Engineer: The target is a FeoA domain-containing protein from Simiduia, with this sequence: MTLDQLKIRQTARVVAINSNSQVLQSQCAQLGIAPGAPIEVMHKALGRGPMQAKVQGALYAIRPEDAANIEVALA

The starting binder is a nanobody, numbered sequentially along its chain: QVQLQESGGGLVQAGGSLKLSCTASGLTPSTTYLGWFRQIARKKREFVASIFIPSGTTNYLDSVKGRFIISRDDAKNTLYLQMNSLKPEDTAVYYCAASNILGPPGSEEDYNYWGQGTQVTVSS

Computed backbone of the complex, before any changes:
Amino acid sequence: MTLDQLKIRQTARVVAINSNSQVLQSQCAQLGIAPGAPIEVMHKALGRGPMQAKVQGALYAIRPEDAANIEVALA
Amino acid sequence: QVQLQESGGGLVQAGGSLKLSCTASGLTPSTTYLGWFRQIARKKREFVASIFIPSGTTNYLDSVKGRFIISRDDAKNTLYLQMNSLKPEDTAVYYCAASNILGPPGSEEDYNYWGQGTQVTVSS
Repeated sequence: MTLDQLKIRQTARVVAINSNSQVLQSQCAQLGIAPGAPIEVMHKALGRGPMQAKVQGALYAIRPEDAANIEVALA
Repeated sequence: QVQLQESGGGLVQAGGSLKLSCTASGLTPSTTYLGWFRQIARKKREFVASIFIPSGTTNYLDSVKGRFIISRDDAKNTLYLQMNSLKPEDTAVYYCAASNILGPPGSEEDYNYWGQGTQVTVSS
């Protein structure tokens, strides 16, 4: 499943970052966001606005289309 | 709290140069981008330049590429915009902005924190 499909406060772990999003893949690597990283959705905007995700204890904004490039597995 | 304050605006002749500064406080490790926007009248704020904090990778609006240079002094927590070869169409209020977004930010909706703005006026 992908991060945009995760329910609010449902905990998961990163499985992979889609290679078709090279910018996102590079950013995650530079921030230390790797497979196995704990991830949780904290807030979802109505409509198509950015969602809020906690990744390894740090809070990030991510657009749903970018979240769809992050594979996760339920923890 | 993230707080941003711009300075360095003013009046300059076409073809001239100006350097904007933005002091930032309260940045966190999740702050991923710093950037500059500009606004003419009541129009939507237009993206000008950004820097991805972990790598220093920069991105520019096509119309300013080669003329404007974004840079950062990590020790002073200060963001800069060196504006060269200024044109009358560069006249705007310039805003410093910060974001914690993942994925490349391209519009004002992608930025969480904003300064109060500094006026840049380019006369012909």

Analyst: Every structure and binding outcome here is a prediction from a modeled interface, not a measurement.

Engineer: What happens when the binder takes Pro54→Val in CDR2 together with Gly103→Asp in CDR3?

Analyst: Predicted affinity falls sharply. In the starting design, Pro54 rests against target Leu31, and the Gly103 backbone hydrogen-bonds to target Gln27. The variant cannot be placed reliably on the target, so neither substitution can be singled out. The starting design remains the running best.

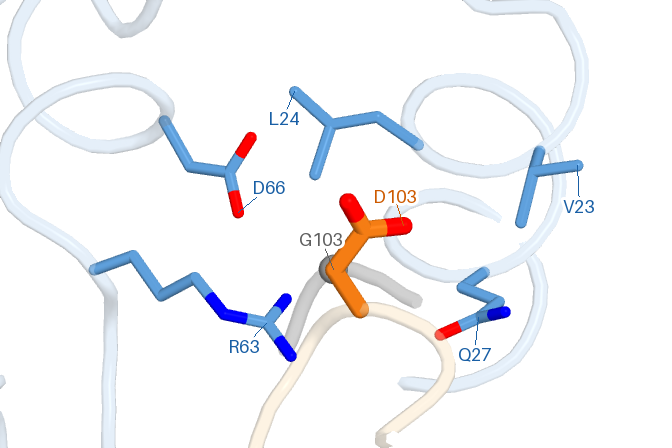
Gly103→Asp near target Gln27, Arg63 and Asp66, with the old side chain gray, the new one orange and target residues blue. These views use one predicted model apiece and draw its polar contacts as dashes; the discussion ignores those that don't recur across predictions.

Engineer: How about Leu102→Phe in CDR3?

Analyst: Predicted binding is greatly reduced. Leu102 lies against target Tyr60 and Ile62, and its backbone hydrogen-bonds to that of target Ala61. With phenylalanine, no dependable binding arrangement emerges. The rigid ring may be too bulky here.

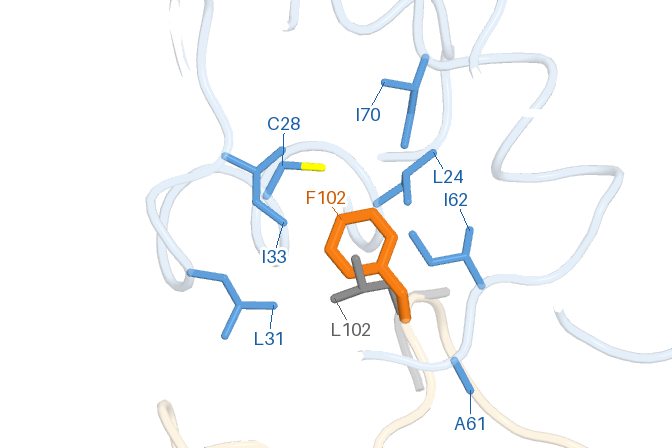
Leu102→Phe with target Leu31, Ala61 and Ile62.

Engineer: And Ser30→Ile, in the binder's CDR1?

Analyst: That is predicted to weaken binding. Serine hydrogen-bonds to the backbone of target Leu59 and touches target Tyr60. Isoleucine meets the target's Ala58 and Tyr60 but cannot make that bond, and binder Pro54 loses target Leu31. The added hydrophobic contact seems a poor trade for the hydroxyl.

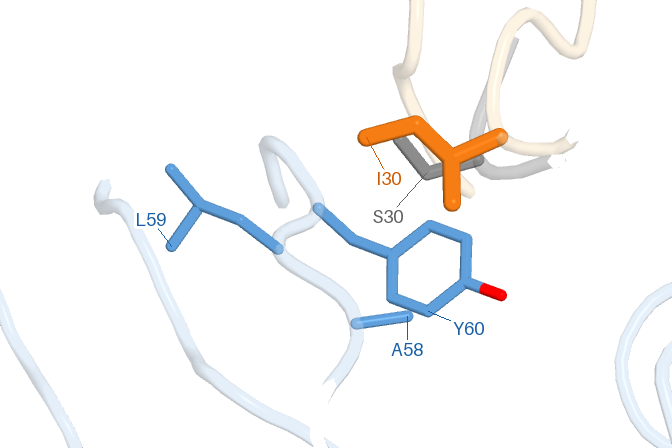
Ser30→Ile beside target Ala58, Leu59 and Tyr60.

Engineer: What does Ile101→Leu do in CDR3?

Analyst: Predicted binding is essentially unchanged. Isoleucine sits against target Ala61 and Arg63, while leucine also reaches target Pro50 and Ile62. Touching more residues brings no evident gain for this similarly sized side chain, so isoleucine stays.

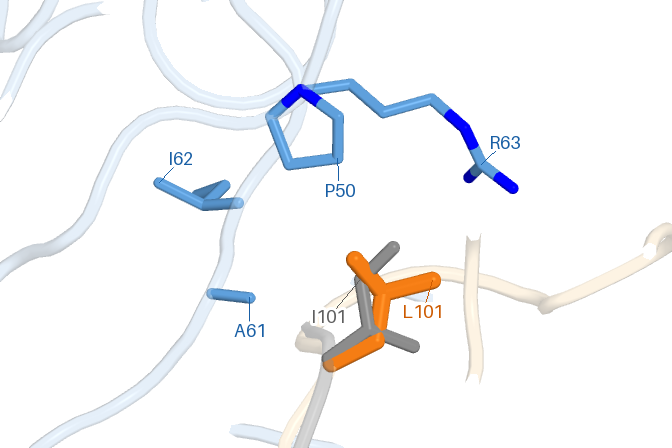
Ile101→Leu with target Pro50, Ala61, Ile62 and Arg63.

Engineer: What about Ser55→Gly in the binder's CDR2?

Analyst: Predicted affinity rises, and this variant becomes the running best. Both serine and glycine only graze target Gln30, so the direct contact explains little. Nearby, binder Phe52 gains target Leu31 and binder Pro54 gains target Gln30, though binder Thr32 loses Leu31. Glycine may let the loop settle closer to the target helix.

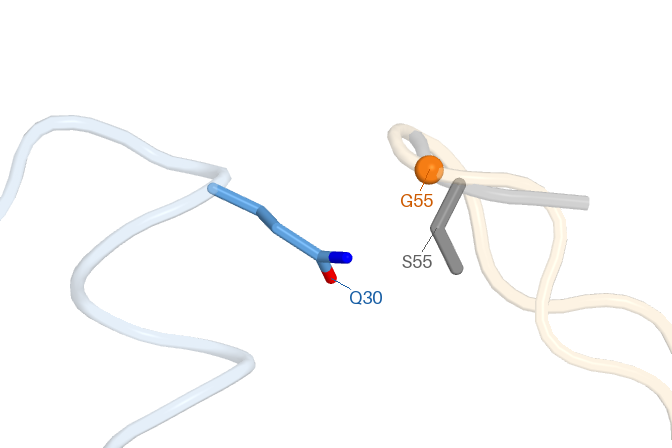
Ser55→Gly beside target Gln30.

Engineer: On that background, how does Asp110→Leu in CDR3 fare?

Analyst: It is expected to hurt badly. Asp110 forms a salt bridge with target Arg63, and leucine has no charge to offer. The variant has no reliably modeled position on the target, which suggests that this pairing helps anchor CDR3.

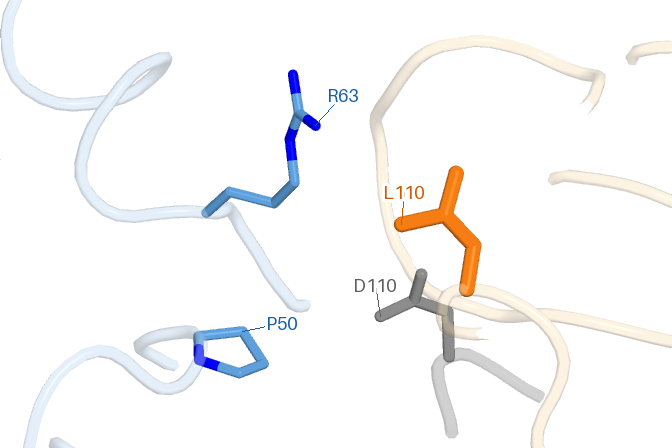
Asp110→Leu near target Pro50 and Arg63.

Engineer: What if Ile101→Phe and Leu102→Ile come together?

Analyst: Predicted binding is improved, and both enter the running best. Phe101 keeps target Ala61 and Arg63 and adds target Pro50. Ile102 retains the target's Tyr60 and Ile62 and the backbone bond to Ala61, while adding Leu31. Binder Thr32 also regains target Leu31, and binder Ser30 loses target Tyr60. The hydrophobic fit may be closer, but this variant cannot divide the credit.

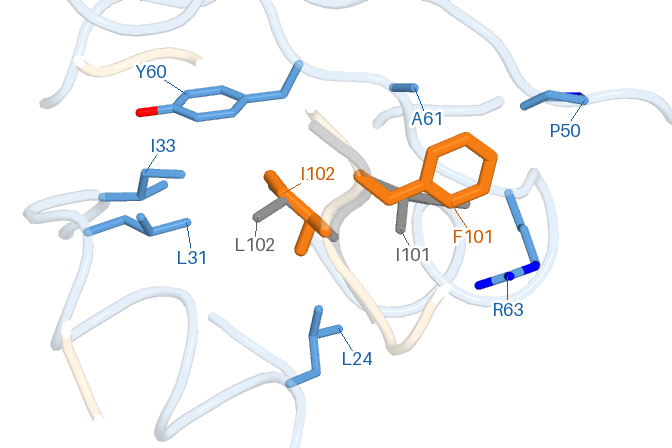
Ile101→Phe and Leu102→Ile with target Leu31, Pro50, Tyr60, Ala61 and Arg63.

Engineer: What comes of Asp110→Ser?

Analyst: It is computed to be unfavorable. The salt bridge to target Arg63 gives way to a glancing contact. Binder Ser30 also loses its bond to target Leu59, and binder Phe52 leaves target Gln30. A small, neutral polar group apparently cannot replace the carboxylate.

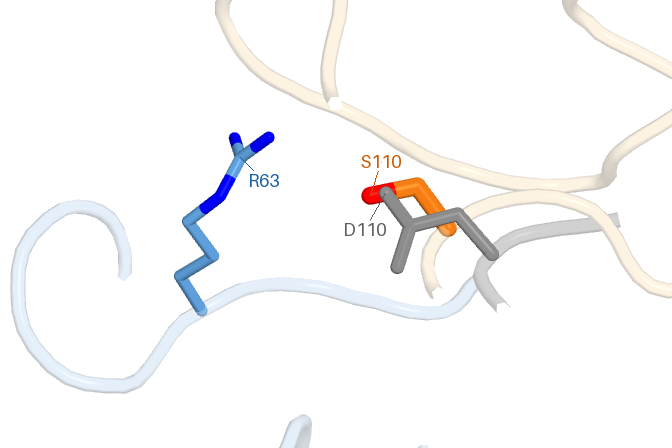
Asp110→Ser beside target Arg63.

Engineer: And Tyr33→Phe in the binder's CDR1?

Analyst: Predicted affinity falls steeply. Tyrosine hydrogen-bonds to target Gln27, whereas phenylalanine hardly reaches it, and binder Pro54 loses target Gln30. Since the side chains differ only by a hydroxyl, that hydrogen bond looks important.

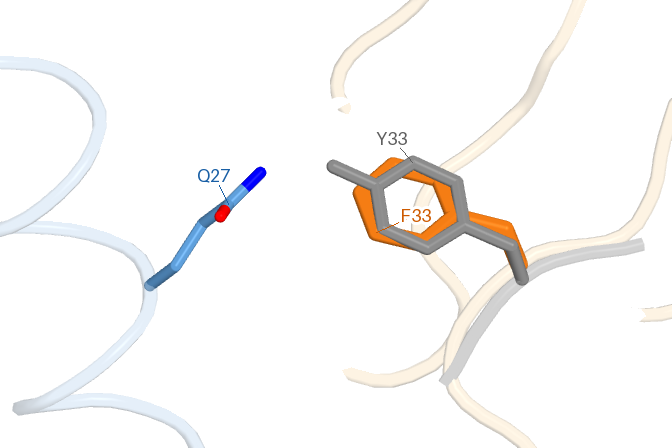
Tyr33→Phe beside target Gln27.

Engineer: How does Ile102→Trp compare with the running best?

Analyst: It is predicted to weaken binding greatly. Tryptophan keeps the target's Tyr60 and Ile62 and the backbone bond to Ala61. It loses target Leu31 and extends to target Leu24, Cys28, Ile33, Val55 and Ile70. Such deep reach into a hydrophobic pocket may look attractive, but it probably reflects crowding.

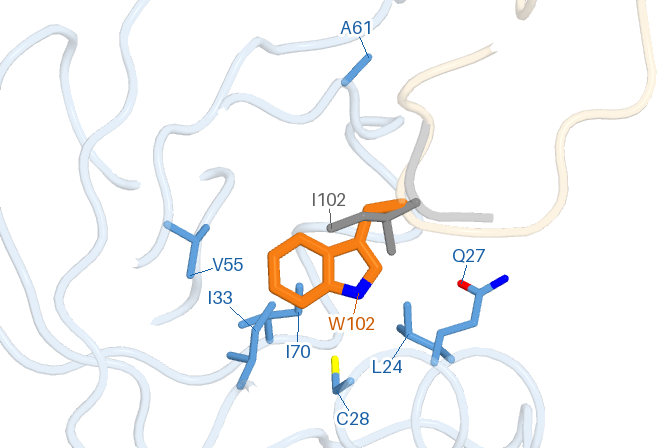
Ile102→Trp among target Leu24, Cys28, Ile33, Val55 and Ile70.

Engineer: What about Asn100→Leu with Asp110→Asn, both in CDR3?

Analyst: Predicted binding is much reduced. Asn100 hydrogen-bonds to the backbone of target Leu59 and touches target Tyr60. Leucine keeps only the backbone pairing with target Ala61, while Asn110 offers target Arg63 a hydrogen bond in place of a salt bridge.

Elsewhere, binder Thr57 gains a bond to target Gln30, and the backbone bond to Arg63 passes from binder Pro104 to binder Glu109. Binder Thr32 loses target Leu31. Either substitution could account for the decline.

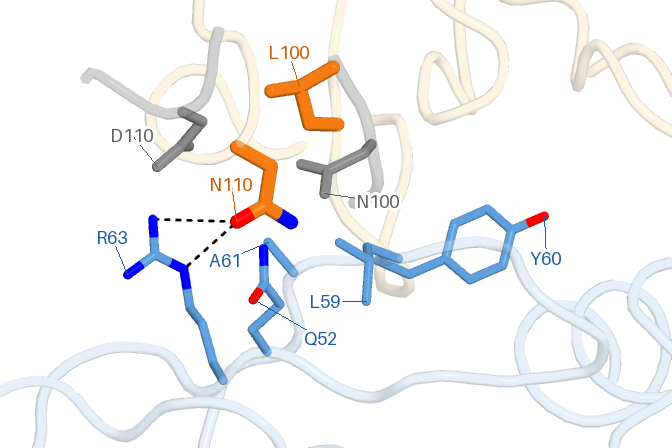
Asn100→Leu and Asp110→Asn with target Gln52, Leu59, Tyr60, Ala61 and Arg63.

Engineer: And Asn100→Met by itself?

Analyst: That is expected to hurt. Methionine lies against target Leu59 and Tyr60 and keeps the backbone pairing with target Ala61, but the hydrogen bond to Leu59 disappears. Binder Ser30 gains side contact with Leu59, while binder Pro54 loses target Gln30. The exposed backbone of this target strand seems to prefer a polar partner.

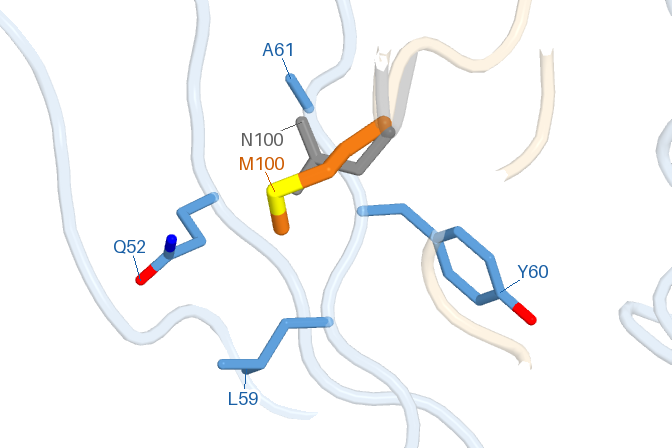
Asn100→Met near target Gln52, Leu59, Tyr60 and Ala61.

Engineer: What does Gly103→Thr do?

Analyst: Predicted affinity rises substantially, making this the running best. Glycine offers just a backbone bond to target Gln27. Threonine hydrogen-bonds to target Arg63 and Asp66, bonds to Arg63 through its backbone too, and nestles against Asp66 and target Leu24.

The backbone of binder Ile102 now bonds to Gln27, and binder Asn100 gains side contact with target Ala61, though binder Pro54 loses target Gln30. Threonine's hydroxyl and methyl seem well matched to a site with both charged and hydrophobic neighbors.

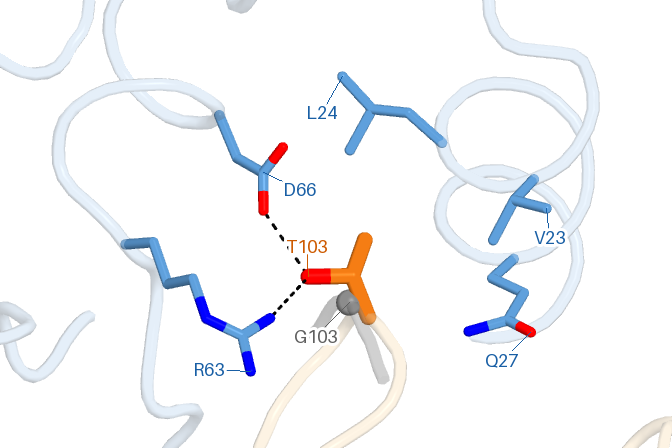
Gly103→Thr with target Leu24, Gln27, Arg63 and Asp66.

Engineer: With Thr103 in place, what about Phe101→Ile?

Analyst: Predicted binding is reduced. Isoleucine holds target Ala61 and Arg63 but loses target Pro50, and binder Thr103 loses target Leu24. This isolates a benefit of phenylalanine in the present background. Leucine also reaches Pro50 with no gain, so the ring's broad, flat shape may matter more than that contact alone.

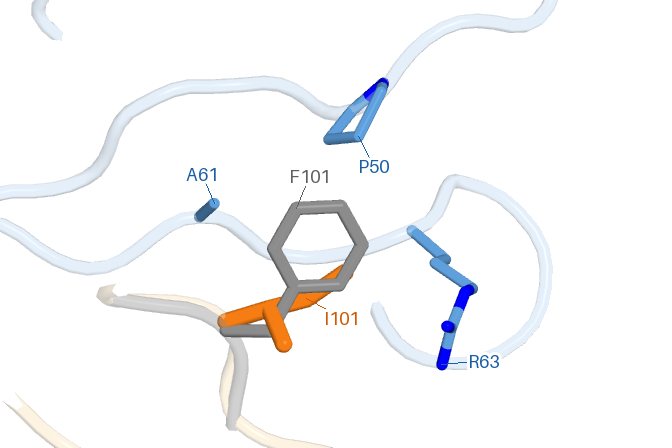
Phe101→Ile with target Pro50, Ala61 and Arg63.

Engineer: How about Ile102→Phe?

Analyst: It is computed to be strongly unfavorable. Phenylalanine keeps isoleucine's contacts and adds target Leu24, Cys28, Ile33 and Ile70. However, binder Thr103 loses target Leu24 and its backbone bond to target Arg63, and binder Asn100 loses side contact with target Ala61. The ring may fit only by displacing its neighbors, consistent with the other aromatic variants here.

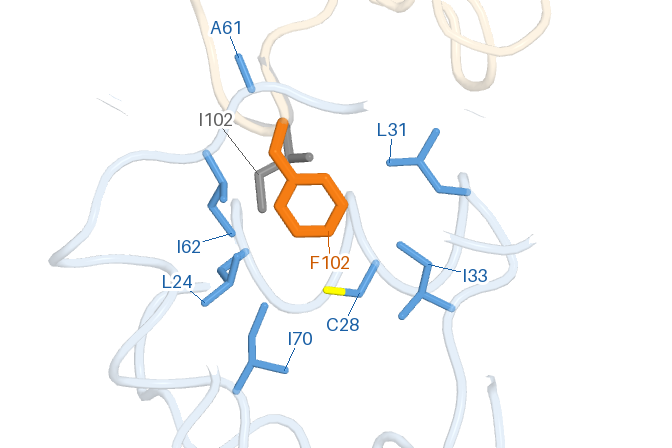
Ile102→Phe among target Leu24, Cys28, Leu31, Ile33, Ile62 and Ile70.

Engineer: What happens with Tyr33→Asn in the binder?

Analyst: Predicted affinity falls a long way. The bond to target Gln27 goes, and asparagine finds no lasting partner. Binder Ser30 loses its bond to target Leu59, and binder Thr32 leaves target Leu31 and Tyr60. New contacts from binder Thr31, Pro54 and Thr103 do not compensate. Taken with the phenylalanine result, this suggests the position needs both tyrosine's reach and its hydroxyl.

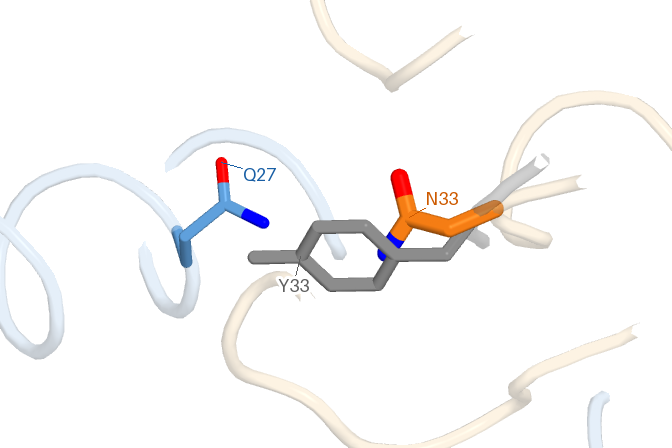
Tyr33→Asn near target Gln27.

Engineer: And Phe101→Arg?

Analyst: That is predicted to weaken binding severely. Arginine still touches target Pro50 and Ala61, but it puts a positive charge beside target Arg63, where the ring otherwise rests. Binder Thr103 also loses its backbone bond to Arg63. Charge repulsion is the likely cause.

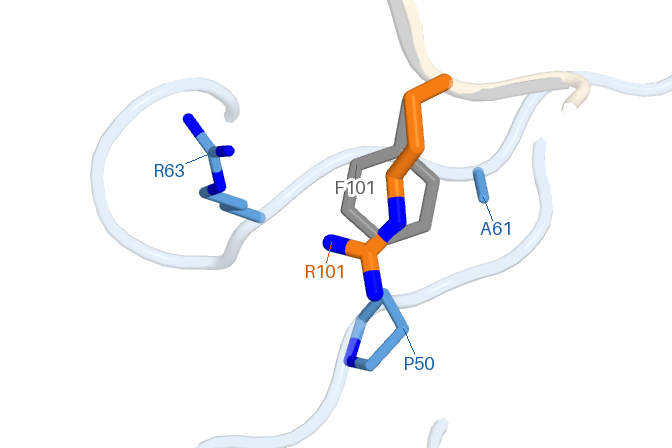
Phe101→Arg with target Pro50, Ala61 and Arg63.

Engineer: What about Gly55→Trp in the binder?

Analyst: Predicted binding is sharply reduced. In the running best, the Gly55 backbone hydrogen-bonds to target Gln30. Tryptophan lies against target Ser26 and Gln30 but lacks that bond. Since glycine also outperforms serine, this turn may need flexibility or a close approach that a side chain hinders.

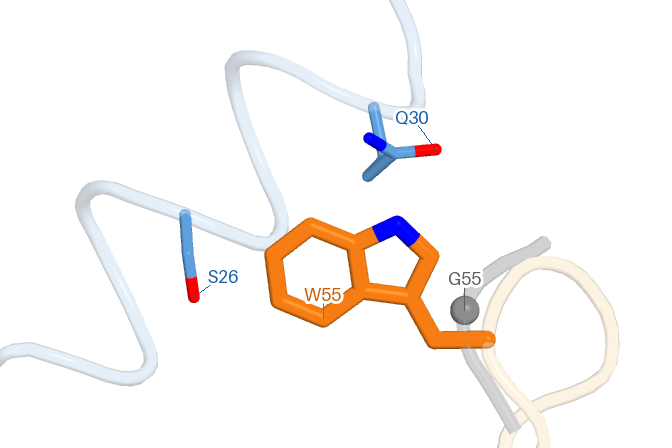
Gly55→Trp beside target Ser26 and Gln30.

Engineer: Which design is best overall?

Analyst: The one carrying Ser55→Gly, Ile101→Phe, Leu102→Ile and Gly103→Thr. Its predicted binding is greatly improved over the start, and its interface is modeled with confidence. Its sequence is: QVQLQESGGGLVQAGGSLKLSCTASGLTPSTTYLGWFRQIARKKREFVASIFIPGGTTNYLDSVKGRFIISRDDAKNTLYLQMNSLKPEDTAVYYCAASNFITPPGSEEDYNYWGQGTQVTVSS

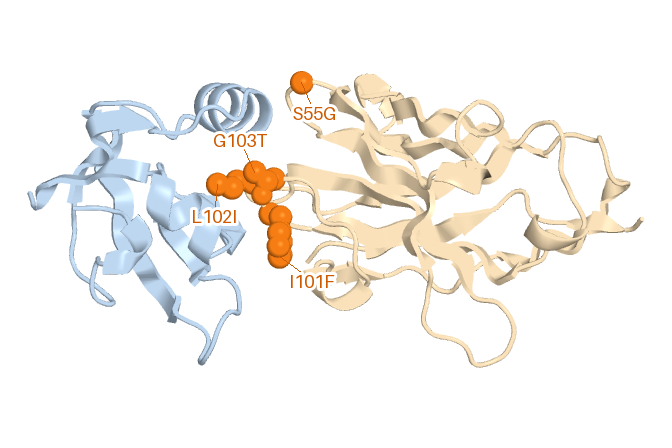
The final complex, with the target pale blue, the binder pale orange and side chains that differ from the start shown as orange spheres.

Engineer: So what does this target want from a binder?

Analyst: The predictions favor a CDR3 that pairs its backbone with target Ala61 and fits the surfaces on either side. Binder position 100 suits asparagine, which bonds to target Gln52 and the backbone of target Leu59 in the final design. Position 101 does best with phenylalanine against target Pro50 and Arg63. Position 102 needs a branched aliphatic side chain, such as isoleucine, beside target Leu31, Tyr60 and Ile62. Threonine at 103 links target Arg63 and Asp66, and aspartate at 110 supplies the salt bridge to Arg63.

In the binder's other loops, they favor Ser30 bonding to the backbone of target Leu59, Tyr33 reaching target Gln27, and Gly55 lying close to target Gln30.

They disfavor aromatic rings at binder position 102, bulk at 55, positive charge at 101 and loss of the negative charge at 110. They also disfavor trading the hydrogen bonds at binder positions 30, 33 and 100 for hydrophobic side chains, even when the replacement touches more of the target.